# Design review of a minibinder against a Terrabacteria phosphoesterase

The starting design was a helical minibinder of 81 residues that lay across a phosphoesterase from the Terrabacteria group, touching it mainly through helices 2, 3 and 4. Nothing was measured experimentally; all structures and binding effects are computational predictions.

Target sequence: MRIGVLSDTHIPARAKHLPPVLFDLFDGVDLILHAGDLVEESVLDDLTAIAPVEAVAGNMDSFEVHERLGEKKILQLAGYNIGLIHGNIGSNRSKTPQRSLEAFAGEAVDCVVFGHSHQPYNERVNGVLLFNPGSPTDRRREPRHSCGIITLGKTIEAEIIYL

Starting binder sequence: MHTVEEIRAMTMPELKRLHARYRRQFRRLYLAGLRGSERADAILRQLIIIAEALLERYDDESLNGPEGQENQAARRRRFGQ

In silico complex, binder last:
């Protein structure tokens, strides 16, 4: 099972549309995960044209988006438990990976997908894969925009894709 | 175009093929600046119905398929479930 991963699209404030290259980069994925800060809900519809979408709301998303999506999900995919959260916890963005993992304390997750920091992150911590795809539209201080691919097979593998 | 009932009756391979066909059409309209046209909206509504049907099947396949069953067994050994 192949999963396209993105976060922090900040449409329309940071980009008018999703980068069209996503149609090619996510070609053949089975599912897309969006870790929040859409901001316009039509982003979800456009992503659905590529593959089915699961998403959570982030700190920049409207009240209505929070009601529709929620802030935290655990997805059962190919026999793995994948946590999905934006990670807007605390004020220190350098701690976003740790805070995102802590949000699933006491829950059996194999992977946590998060966003918020706009910083690509791909590390295993205590047997849990922590993955932030960065942003395809709002790189902040990163040298390149990014998204991700997670592959669910006999193991969970993940890669950052730079645009 | 297909009805909701027709789409929900399709197999996973049929749904994937149909989604890929409409995805290519939508991509062409998107690159042409025609996102929001009547045709693009009609194709997108089909893609949304197909995507919902695929999500329903992914839950079943991820738990009941050969790979999903292996991963559940490995997780049970690791976490004592």
């Amino acid at each position: 099972m192949r999963i396209g991963v993105l976060s922090d699209t900040h449409i329309p404030a940071r980009a008018k549309h999703l980068p069209p290259v996503l149609f090619d980069l996510f070609d053949g994925v089975d599912l897309i995960l969006h870790a929040g800060d859409l901001v316009e809900e039509s982003v979800l519809d456009d992503l659905t044209a590529i593959a089915p979408v699961e998403a959570v709301a982030g700190n920049m998303d409207s009240f209505e988006v929070h009601e529709r999506l929620g802030e935290k999900k655990i997805l059962q995919l190919a026999g793995y438990n994948i946590g999905l959260i934006h990670g807007n916890i605390g004020s220190n963005r350098s701690k976003t990976p740790q805070r995102s993992l802590e949000a699933f304390a006491g829950e059996a997750v194999d992977c946590v997908v998060f966003g918020h920091s706009h910083q690509p992150y791909n590390e295993r911590v205590n047997g849990v894969l922590l993955f932030n795809p960065g942003s395809p539209t709002d790189r902040r201080r990163e040298p390149r925009h990014s998204c991700g691919i997670i592959t669910l097979g006999k193991t969970i593998e993940a890669e950052i894709i730079y645009l | 175009m297909h009805t909701v009932e027709e789409i929900r009756a399709m197999t996973m391979p049929e749904l994937k093929r149909l989604h890929a066909r409409y995805r290519r059409q939508f991509r062409r309209l998107y690159l042409a600046g025609l996102r929001g046209s009547e045709r693009a909206d009609a194709i997108l509504r089909q893609l949304i119905i197909i995507a919902e049907a695929l999500l329903e099947r992914y839950d079943d396949e991820s738990l009941n398929g050969p790979e999903g069953q292996e991963n559940q067994a490995a997780r049970r050994r690791r976490f004592g479930q």

On binder helix 2, Lys16, Arg23 and Arg27 formed salt bridges with target Asp30, Asp27 and Asp24, respectively, while Phe26 and Tyr30 covered target Phe23. Helix 3 crossed the target's Asp45–Pro52 stretch, gathering Ala51, Leu54 and Leu55 around the proline. Farther along the binder, Ser62 and the helix 4 residue Asn71 hydrogen-bonded to the target's Gln76–Tyr80 segment.

Each mutant was built on the baseline, the best design at that point, and compared with it. Residues belong to the binder unless assigned to the target.

## The acidic residues and the surface around target Pro52

The first mutant combined Phe26→Ser, Arg27→Leu, Tyr58→Trp and Glu67→Arg. According to the prediction, it bound far worse than the baseline. Phe26 and Arg27 had rested on target Phe23, Tyr58 had held the backbone of target Asp30, and Glu67 had touched target Gly153. The mutant could not be placed reliably. Losing aromatic packing, the Arg27 salt bridge or the tyrosine hydroxyl could each have contributed.

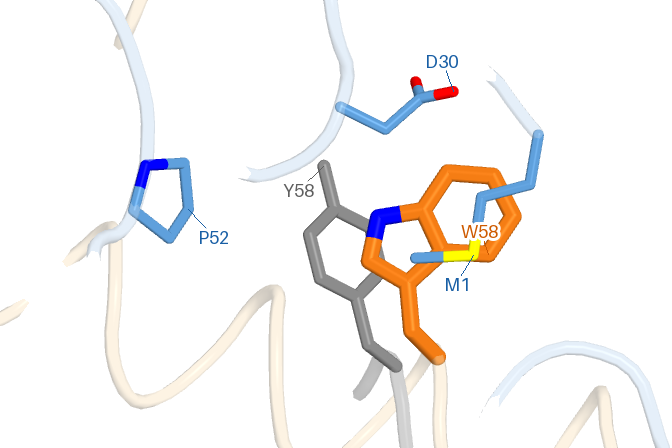
Tyr58→Trp near target Met1, Asp30 and Pro52, with the old side chain in gray, the new one in orange and target residues in blue. These views use one predicted model apiece and draw its polar contacts as dashes; the text counts only contacts that most of the models share.

Introduced alone, His19→Phe gave a predicted affinity that was about the same, and it was not retained. Histidine had hydrogen-bonded to the backbone of target Thr48 and leaned on target Ile50. Phenylalanine cannot form that bond, but it lay against target Ile50 and Ala51, suggesting a roughly even exchange of polar for nonpolar contact.

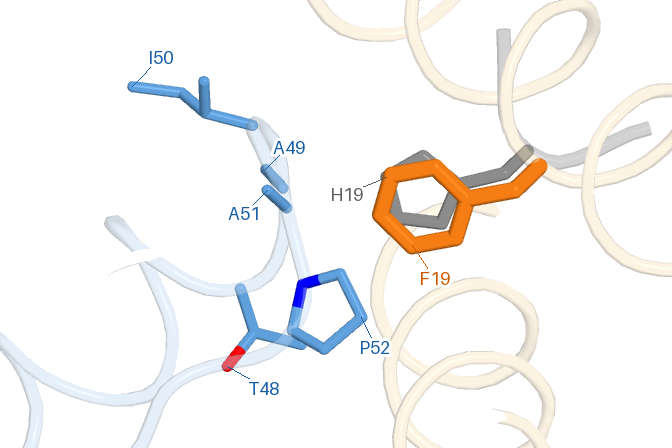
His19→Phe beside target Thr48, Ile50 and Ala51.

As a result of Arg35→Trp, Arg78→Gly, Phe79→Leu and Gln81→Glu, computed affinity was lost. Arg35 and Arg78 had formed salt bridges with target Asp46 and Asp110, respectively, and both disappeared. Trp35 found a hydrogen bond and packing at target His17, apparently too little compensation. Positions 79 and 81 had little or no contact in either design.

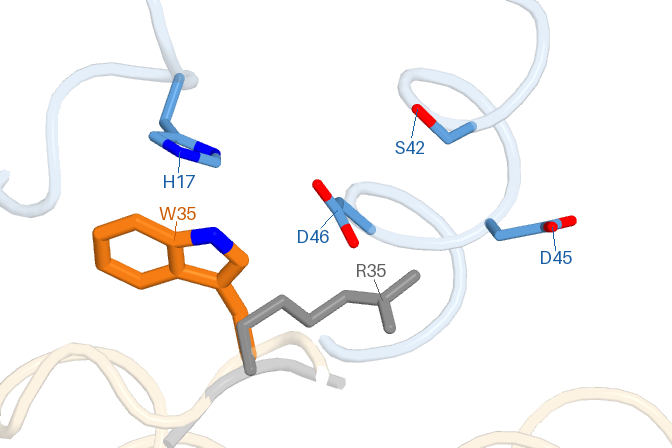
Arg35→Trp with target His17, Ser42, Asp45 and Asp46.

For the Ala51→Thr mutant, modelled binding deteriorated sharply. Alanine had sat against target Pro52, and threonine kept that contact while also reaching target Thr48. The contacts alone do not explain the loss. A plausible reading is that a larger, polar, β-branched side chain fitted poorly where helix 3 ran close to the target.

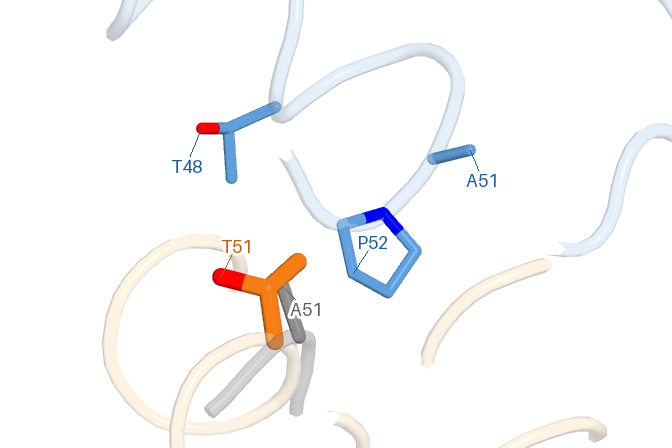
Binder Ala51→Thr facing target Thr48, Ala51 and Pro52.

The mutant carrying His19→Tyr, Ser62→His, Asn71→Leu and Arg75→Tyr was predicted to bind far worse than the baseline. Tyr19 hydrogen-bonded to the backbone of target Thr48 and Ala51, but the other three positions gave up their hydrogen bonds to the target's Gln76–Tyr80 segment. The binder shifted, and Lys16 lost its salt bridge to target Asp30. Release of that segment was a likely cause, although no mutation was isolated.

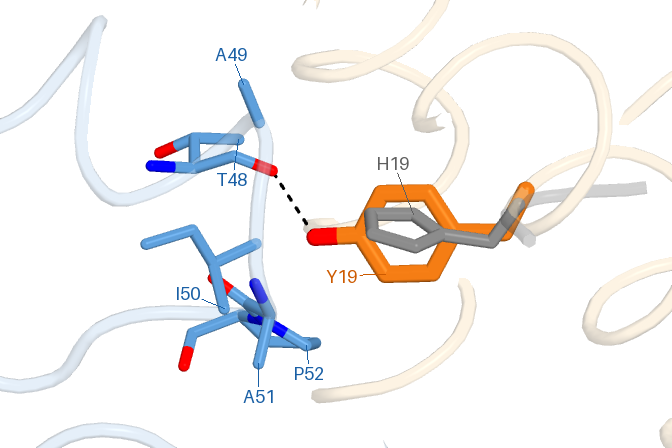
His19→Tyr alongside target Thr48, Ala51 and Pro52.

Introduced together, His19→Phe, Arg27→His, Leu55→Ile and Asp59→Ile improved the predicted affinity, and all four entered the baseline. Phe19 spread over target Ile50, Ala51 and Pro52, while Ile55 kept leucine's contact with target Pro52 and added target Leu31 and Glu54. Position 59 still only grazed target Gln76, and His27 lacked the former salt bridge to target Asp24.

Elsewhere, Ser62 gained hydrogen bonds to the target backbone, while Phe26 and Tyr30 came off target Phe23. Broader packing around target Pro52 may have outweighed the losses. Since His19→Phe alone had been neutral, the gain presumably needed at least one of its companions.

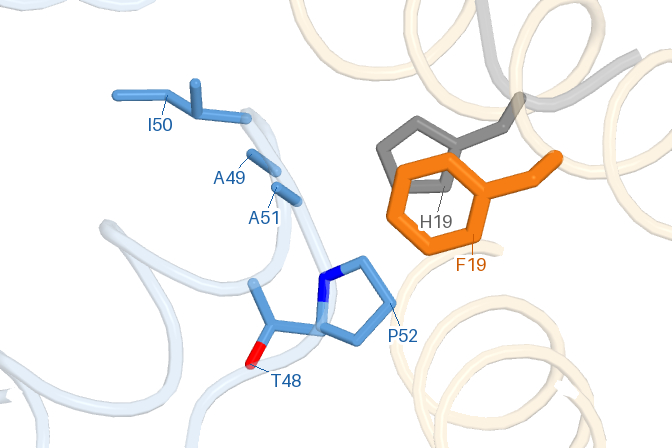
His19→Phe with target Ile50, Ala51 and Pro52.

## The target's Gln76–Tyr80 segment and Phe23 patch

With Gly68→Gln, Gln72→His, Arg78→Asn and Phe79→Ser, computed affinity fell. Position 72 moved from target Gly79 to target Gln76, and position 79 lost its contact with target Gly127; positions 68 and 78 had little or no contact either way. The unchanged Asn71 also lost its hydrogen bond to target Ala78 and its packing against target Tyr80, so some of the damage may have been indirect.

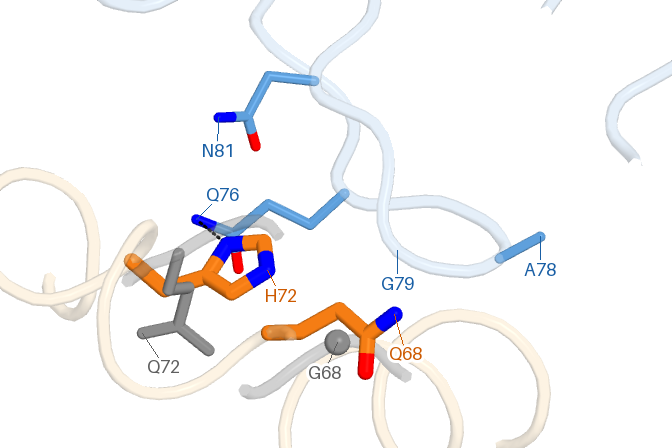
Gln72→His and Gly68→Gln near target Gln76, Ala78 and Gly79, with the old binder superimposed on the new pose.

For the mutant with Ile48→Ser, Tyr58→Arg, Ser62→His and Gly68→Phe, binding was expected to deteriorate severely. No dependable pose emerged. Ile48 and Gly68 had been marginal contacts, whereas Tyr58 had lain against target Met1 and Asp30, and Ser62 had bonded along the target backbone from Gln76 to Gly79. That made the mutations at 58 and 62 the likelier causes.

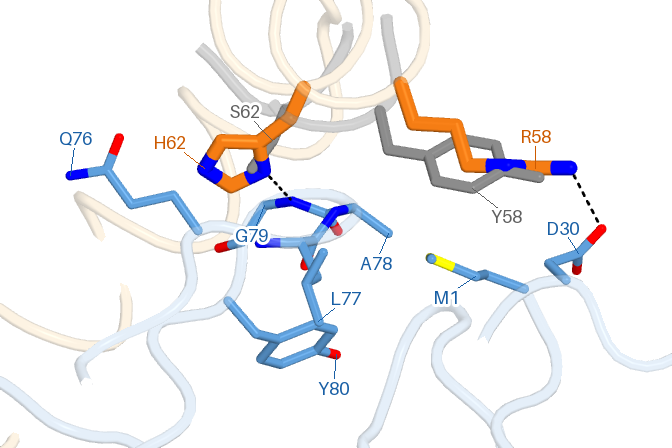
Ser62→His and Tyr58→Arg with target Met1, Asp30 and Gln76–Tyr80.

According to the prediction, the Tyr30→Phe mutant bound much like the baseline, so tyrosine stayed. Tyr30 had only brushed target His17 in this baseline, and phenylalanine settled against target Phe23. The hydroxyl had no steady hydrogen bond to the target at this stage, which may explain why it was dispensable.

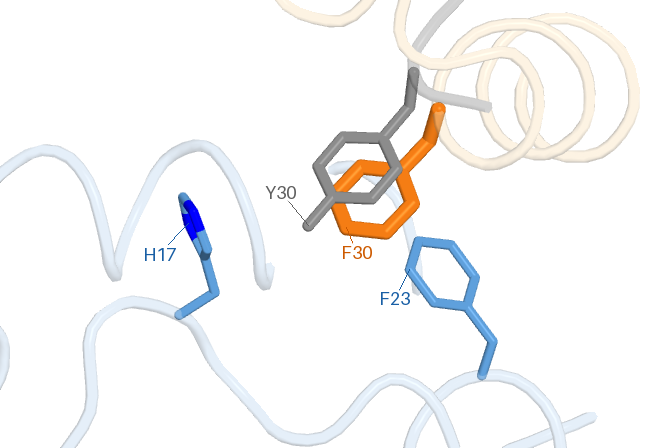
Tyr30→Phe near target His17 and Phe23.

Introducing His27→Met, Leu47→Val, Ser62→Ala and Asn71→Tyr badly compromised the modelled affinity. The binder's placement became uncertain, leaving the new contacts unknown. His27 and Leu47 had scarcely met the target, but Ser62 and Asn71 had both bonded to its backbone. Alanine lacks the serine hydroxyl, a plausible contributor that could not be separated from the other mutations.

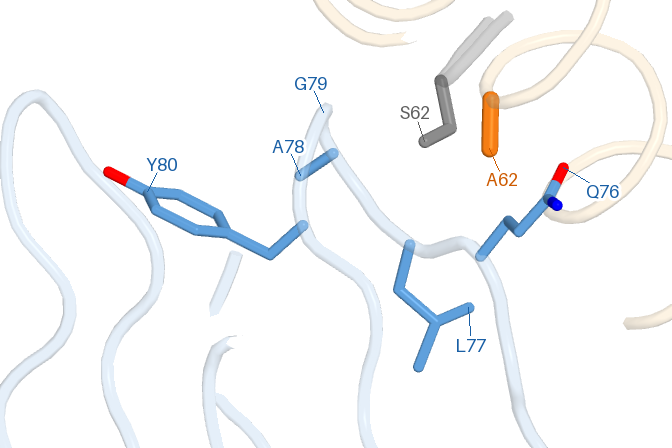
Ser62→Ala beside the target's Gln76–Tyr80 segment.

As a result of Glu61→Asp, predicted affinity was neither clearly gained nor lost, and glutamate was kept. Neither side chain made lasting contact with the target, so shortening it while preserving the charge presumably mattered little, even though Leu47 picked up contact with target Ala49.

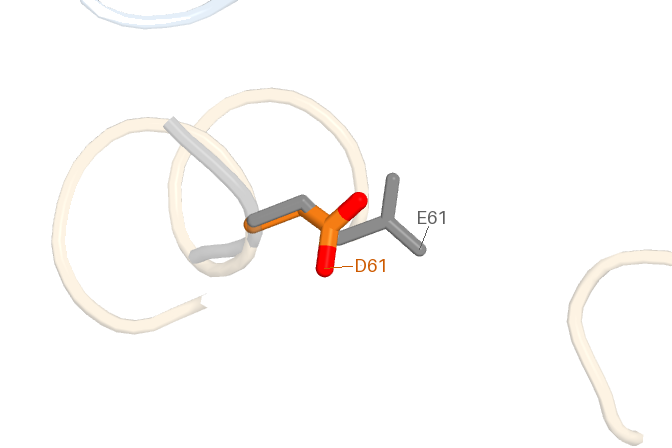
Glu61→Asp, with no target residue near enough to be shown.

For the combination of Phe19→Tyr, Arg23→Val, Ser62→Thr and Arg75→His, computed binding deteriorated greatly. There was no trustworthy pose to inspect. Phe19 and Arg23 had both engaged target Ile50, and Arg75 had paired with target Asp110. Valine and histidine lack arginine's reach and dependable charge, while threonine's extra methyl might have crowded the backbone that Ser62 held.

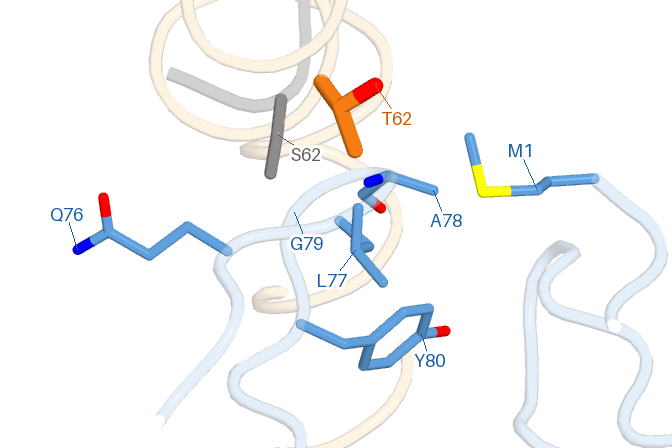
Ser62→Thr near target Met1 and Gln76–Tyr80, with the mutant superimposed on the baseline pose.

The Ala51→Phe, Leu54→Gln, Asn71→Ser and Phe79→Tyr mutant was predicted to bind far worse than the baseline. It adopted a different pose, with Phe51 against target Thr48 and the other three new side chains making no stable contact. Ala51 and Leu54 had both touched target Pro52. Bulk at position 51 may have displaced the helix, consistent with the threonine result.

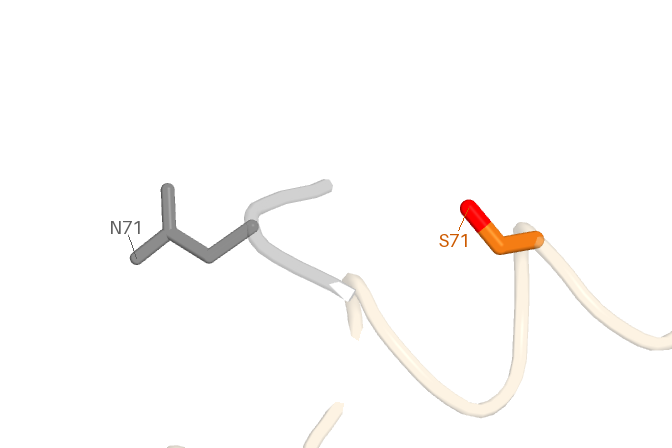
Asn71→Ser, with the old binder superimposed on the new pose and no target residue near enough to be shown.

## The target's Thr48–Pro52 stretch and the Asp110 edge

On its own, Phe19→Leu compromised the predicted affinity. The ring had covered target Ile50, Ala51 and Pro52, whereas leucine only skimmed the proline. Given that histidine and phenylalanine had performed alike earlier, a flat ring seemed to matter more here than hydrophobicity alone.

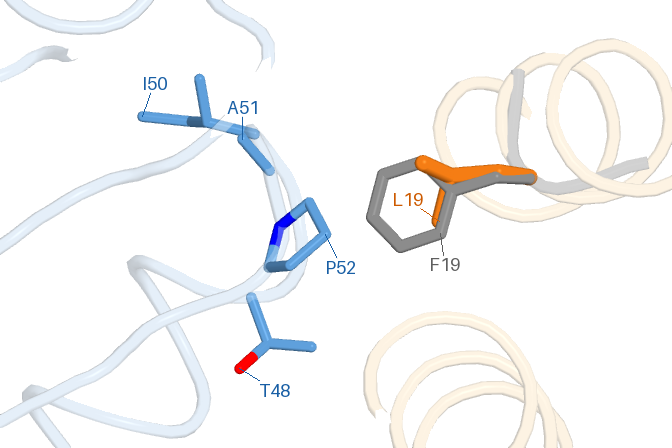
Phe19→Leu beside target Thr48, Ile50, Ala51 and Pro52.

As a result of Asn71→Tyr alone, modelled affinity dropped. Asparagine had hydrogen-bonded to the backbone of target Ala78 and Gly153 and rested against target Gly79 and Tyr80. Tyrosine kept only the glycine contact and added a hydrogen bond to target Asp110. The compact amide appeared better matched to these loops. The loss was smaller than in the earlier combination containing Asn71→Tyr, implying that the other mutations there had added harm.

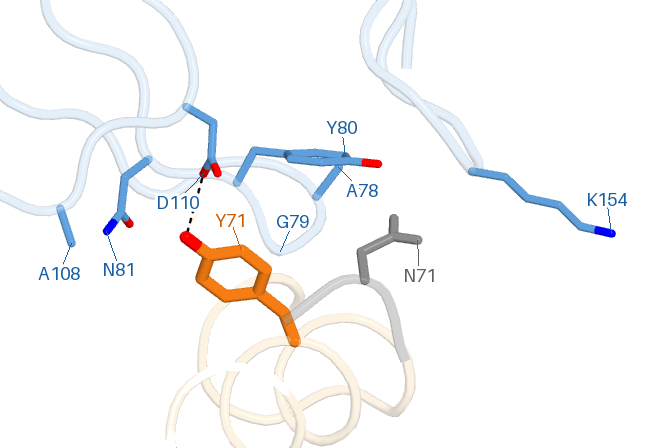
Asn71→Tyr among target Ala78, Gly79, Tyr80 and Asp110.

With Lys16→Asn, Leu44→Phe, Leu63→Val and Arg75→Lys, binding was expected to deteriorate drastically. The complex had no well-defined arrangement. In the baseline, Lys16 and Arg75 had formed salt bridges with target Asp30 and Asp110, and the leucines had touched target Asp45 and Gln76. Asparagine removed a charge, and lysine at 75 kept one without arginine's broad guanidinium group, but the loss could not be assigned to any one mutation.

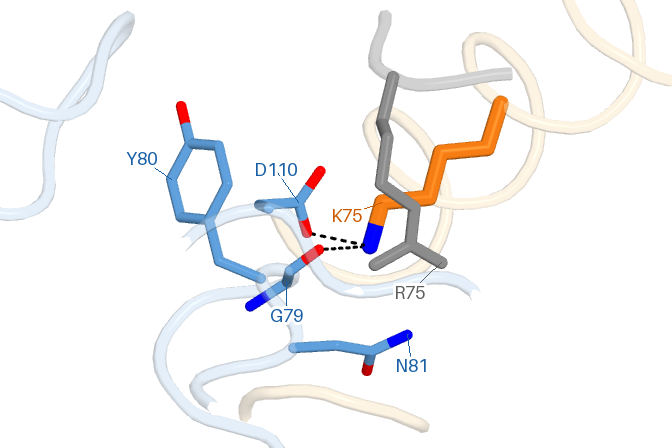
Arg75→Lys near target Gly79, Tyr80, Asn81 and Asp110.

According to the prediction, the Arg23→Leu, Ala51→Val, Tyr58→Glu and Arg75→Leu mutant bound far worse than the baseline. It too could not be positioned with confidence. Leucine could replace neither Arg23's hydrogen bond to the backbone of target Ile50 nor Arg75's salt bridge. In the old pose, Glu58 would also have brought negative charge near target Asp30, and Val51 would have added branching beside target Pro52.

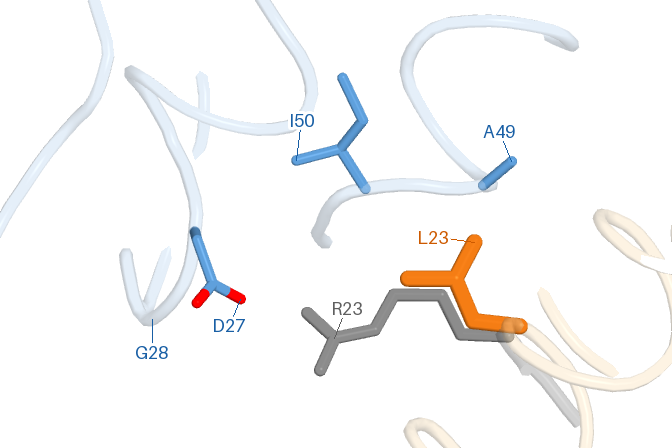
Arg23→Leu near target Asp27, Ala49 and Ile50, with the mutant superimposed on the baseline pose.

Introduced into the binder, Leu47→Gln gave an improved predicted affinity and was carried forward. Leucine had made only glancing contact with target Thr48 and Ala49. Glutamine lay against target Ala49 and hydrogen-bonded to its backbone, suggesting that an amide suited this exposed backbone better than a hydrocarbon did. Phe26 also returned to target Phe23, and Tyr30 engaged target Leu18 and Pro20, although Ile55 lost touch with target Glu54.

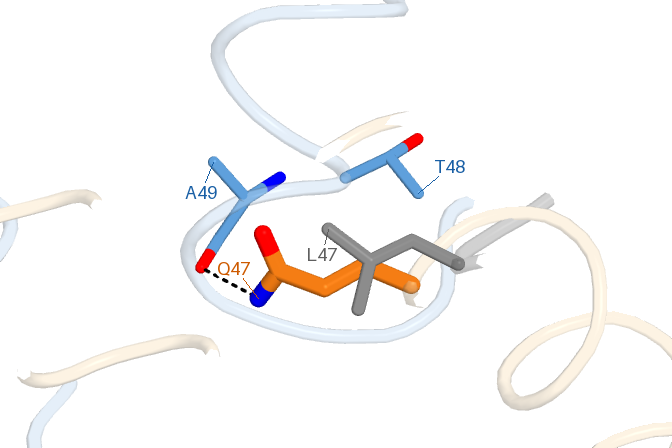
Leu47→Gln beside target Thr48 and Ala49.

## The interface as a whole

The best design carried His19→Phe, Arg27→His, Leu47→Gln, Leu55→Ile and Asp59→Ile. It was predicted to bind far better than the start, with a confidently modelled interface.

Final binder sequence: MHTVEEIRAMTMPELKRLFARYRRQFHRLYLAGLRGSERADAILRQQIIIAEALIERYIDESLNGPEGQENQAARRRRFGQ

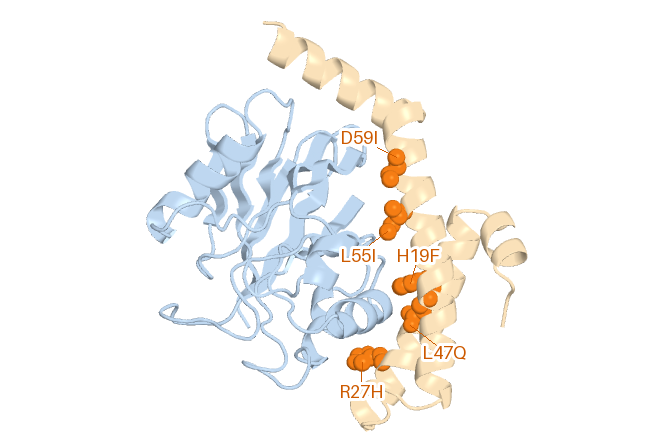
The final complex, with the target in pale blue, the binder in pale orange and side chains that differ from the start as orange spheres.

Around target Pro52, the predictions favored close nonpolar packing from a ring at binder position 19, a small alanine at 51 and aliphatic side chains at 54 and 55. They also favored polar groups able to reach the target backbone: glutamine at 47, asparagine at 71 and serine at 62. Single mutations supported the choices at 19, 47, 51 and 71. Every replacement of Ser62 or Tyr58 accompanied a large predicted loss, but always alongside other mutations.

The favored design also kept aromatic rings at 26 and 30 over target Phe23, and paired Lys16, Arg23, Arg35 and Arg75 with target Asp30, Asp27, Asp46 and Asp110, respectively. Those charges were never tested singly, and the salt bridge from position 27 proved expendable. The predictions argued most directly against enlarging Ala51, replacing the ring at 19 with leucine or trading the Asn71 amide for tyrosine, and more tentatively against disturbing Ser62, Tyr58 or the remaining salt bridges.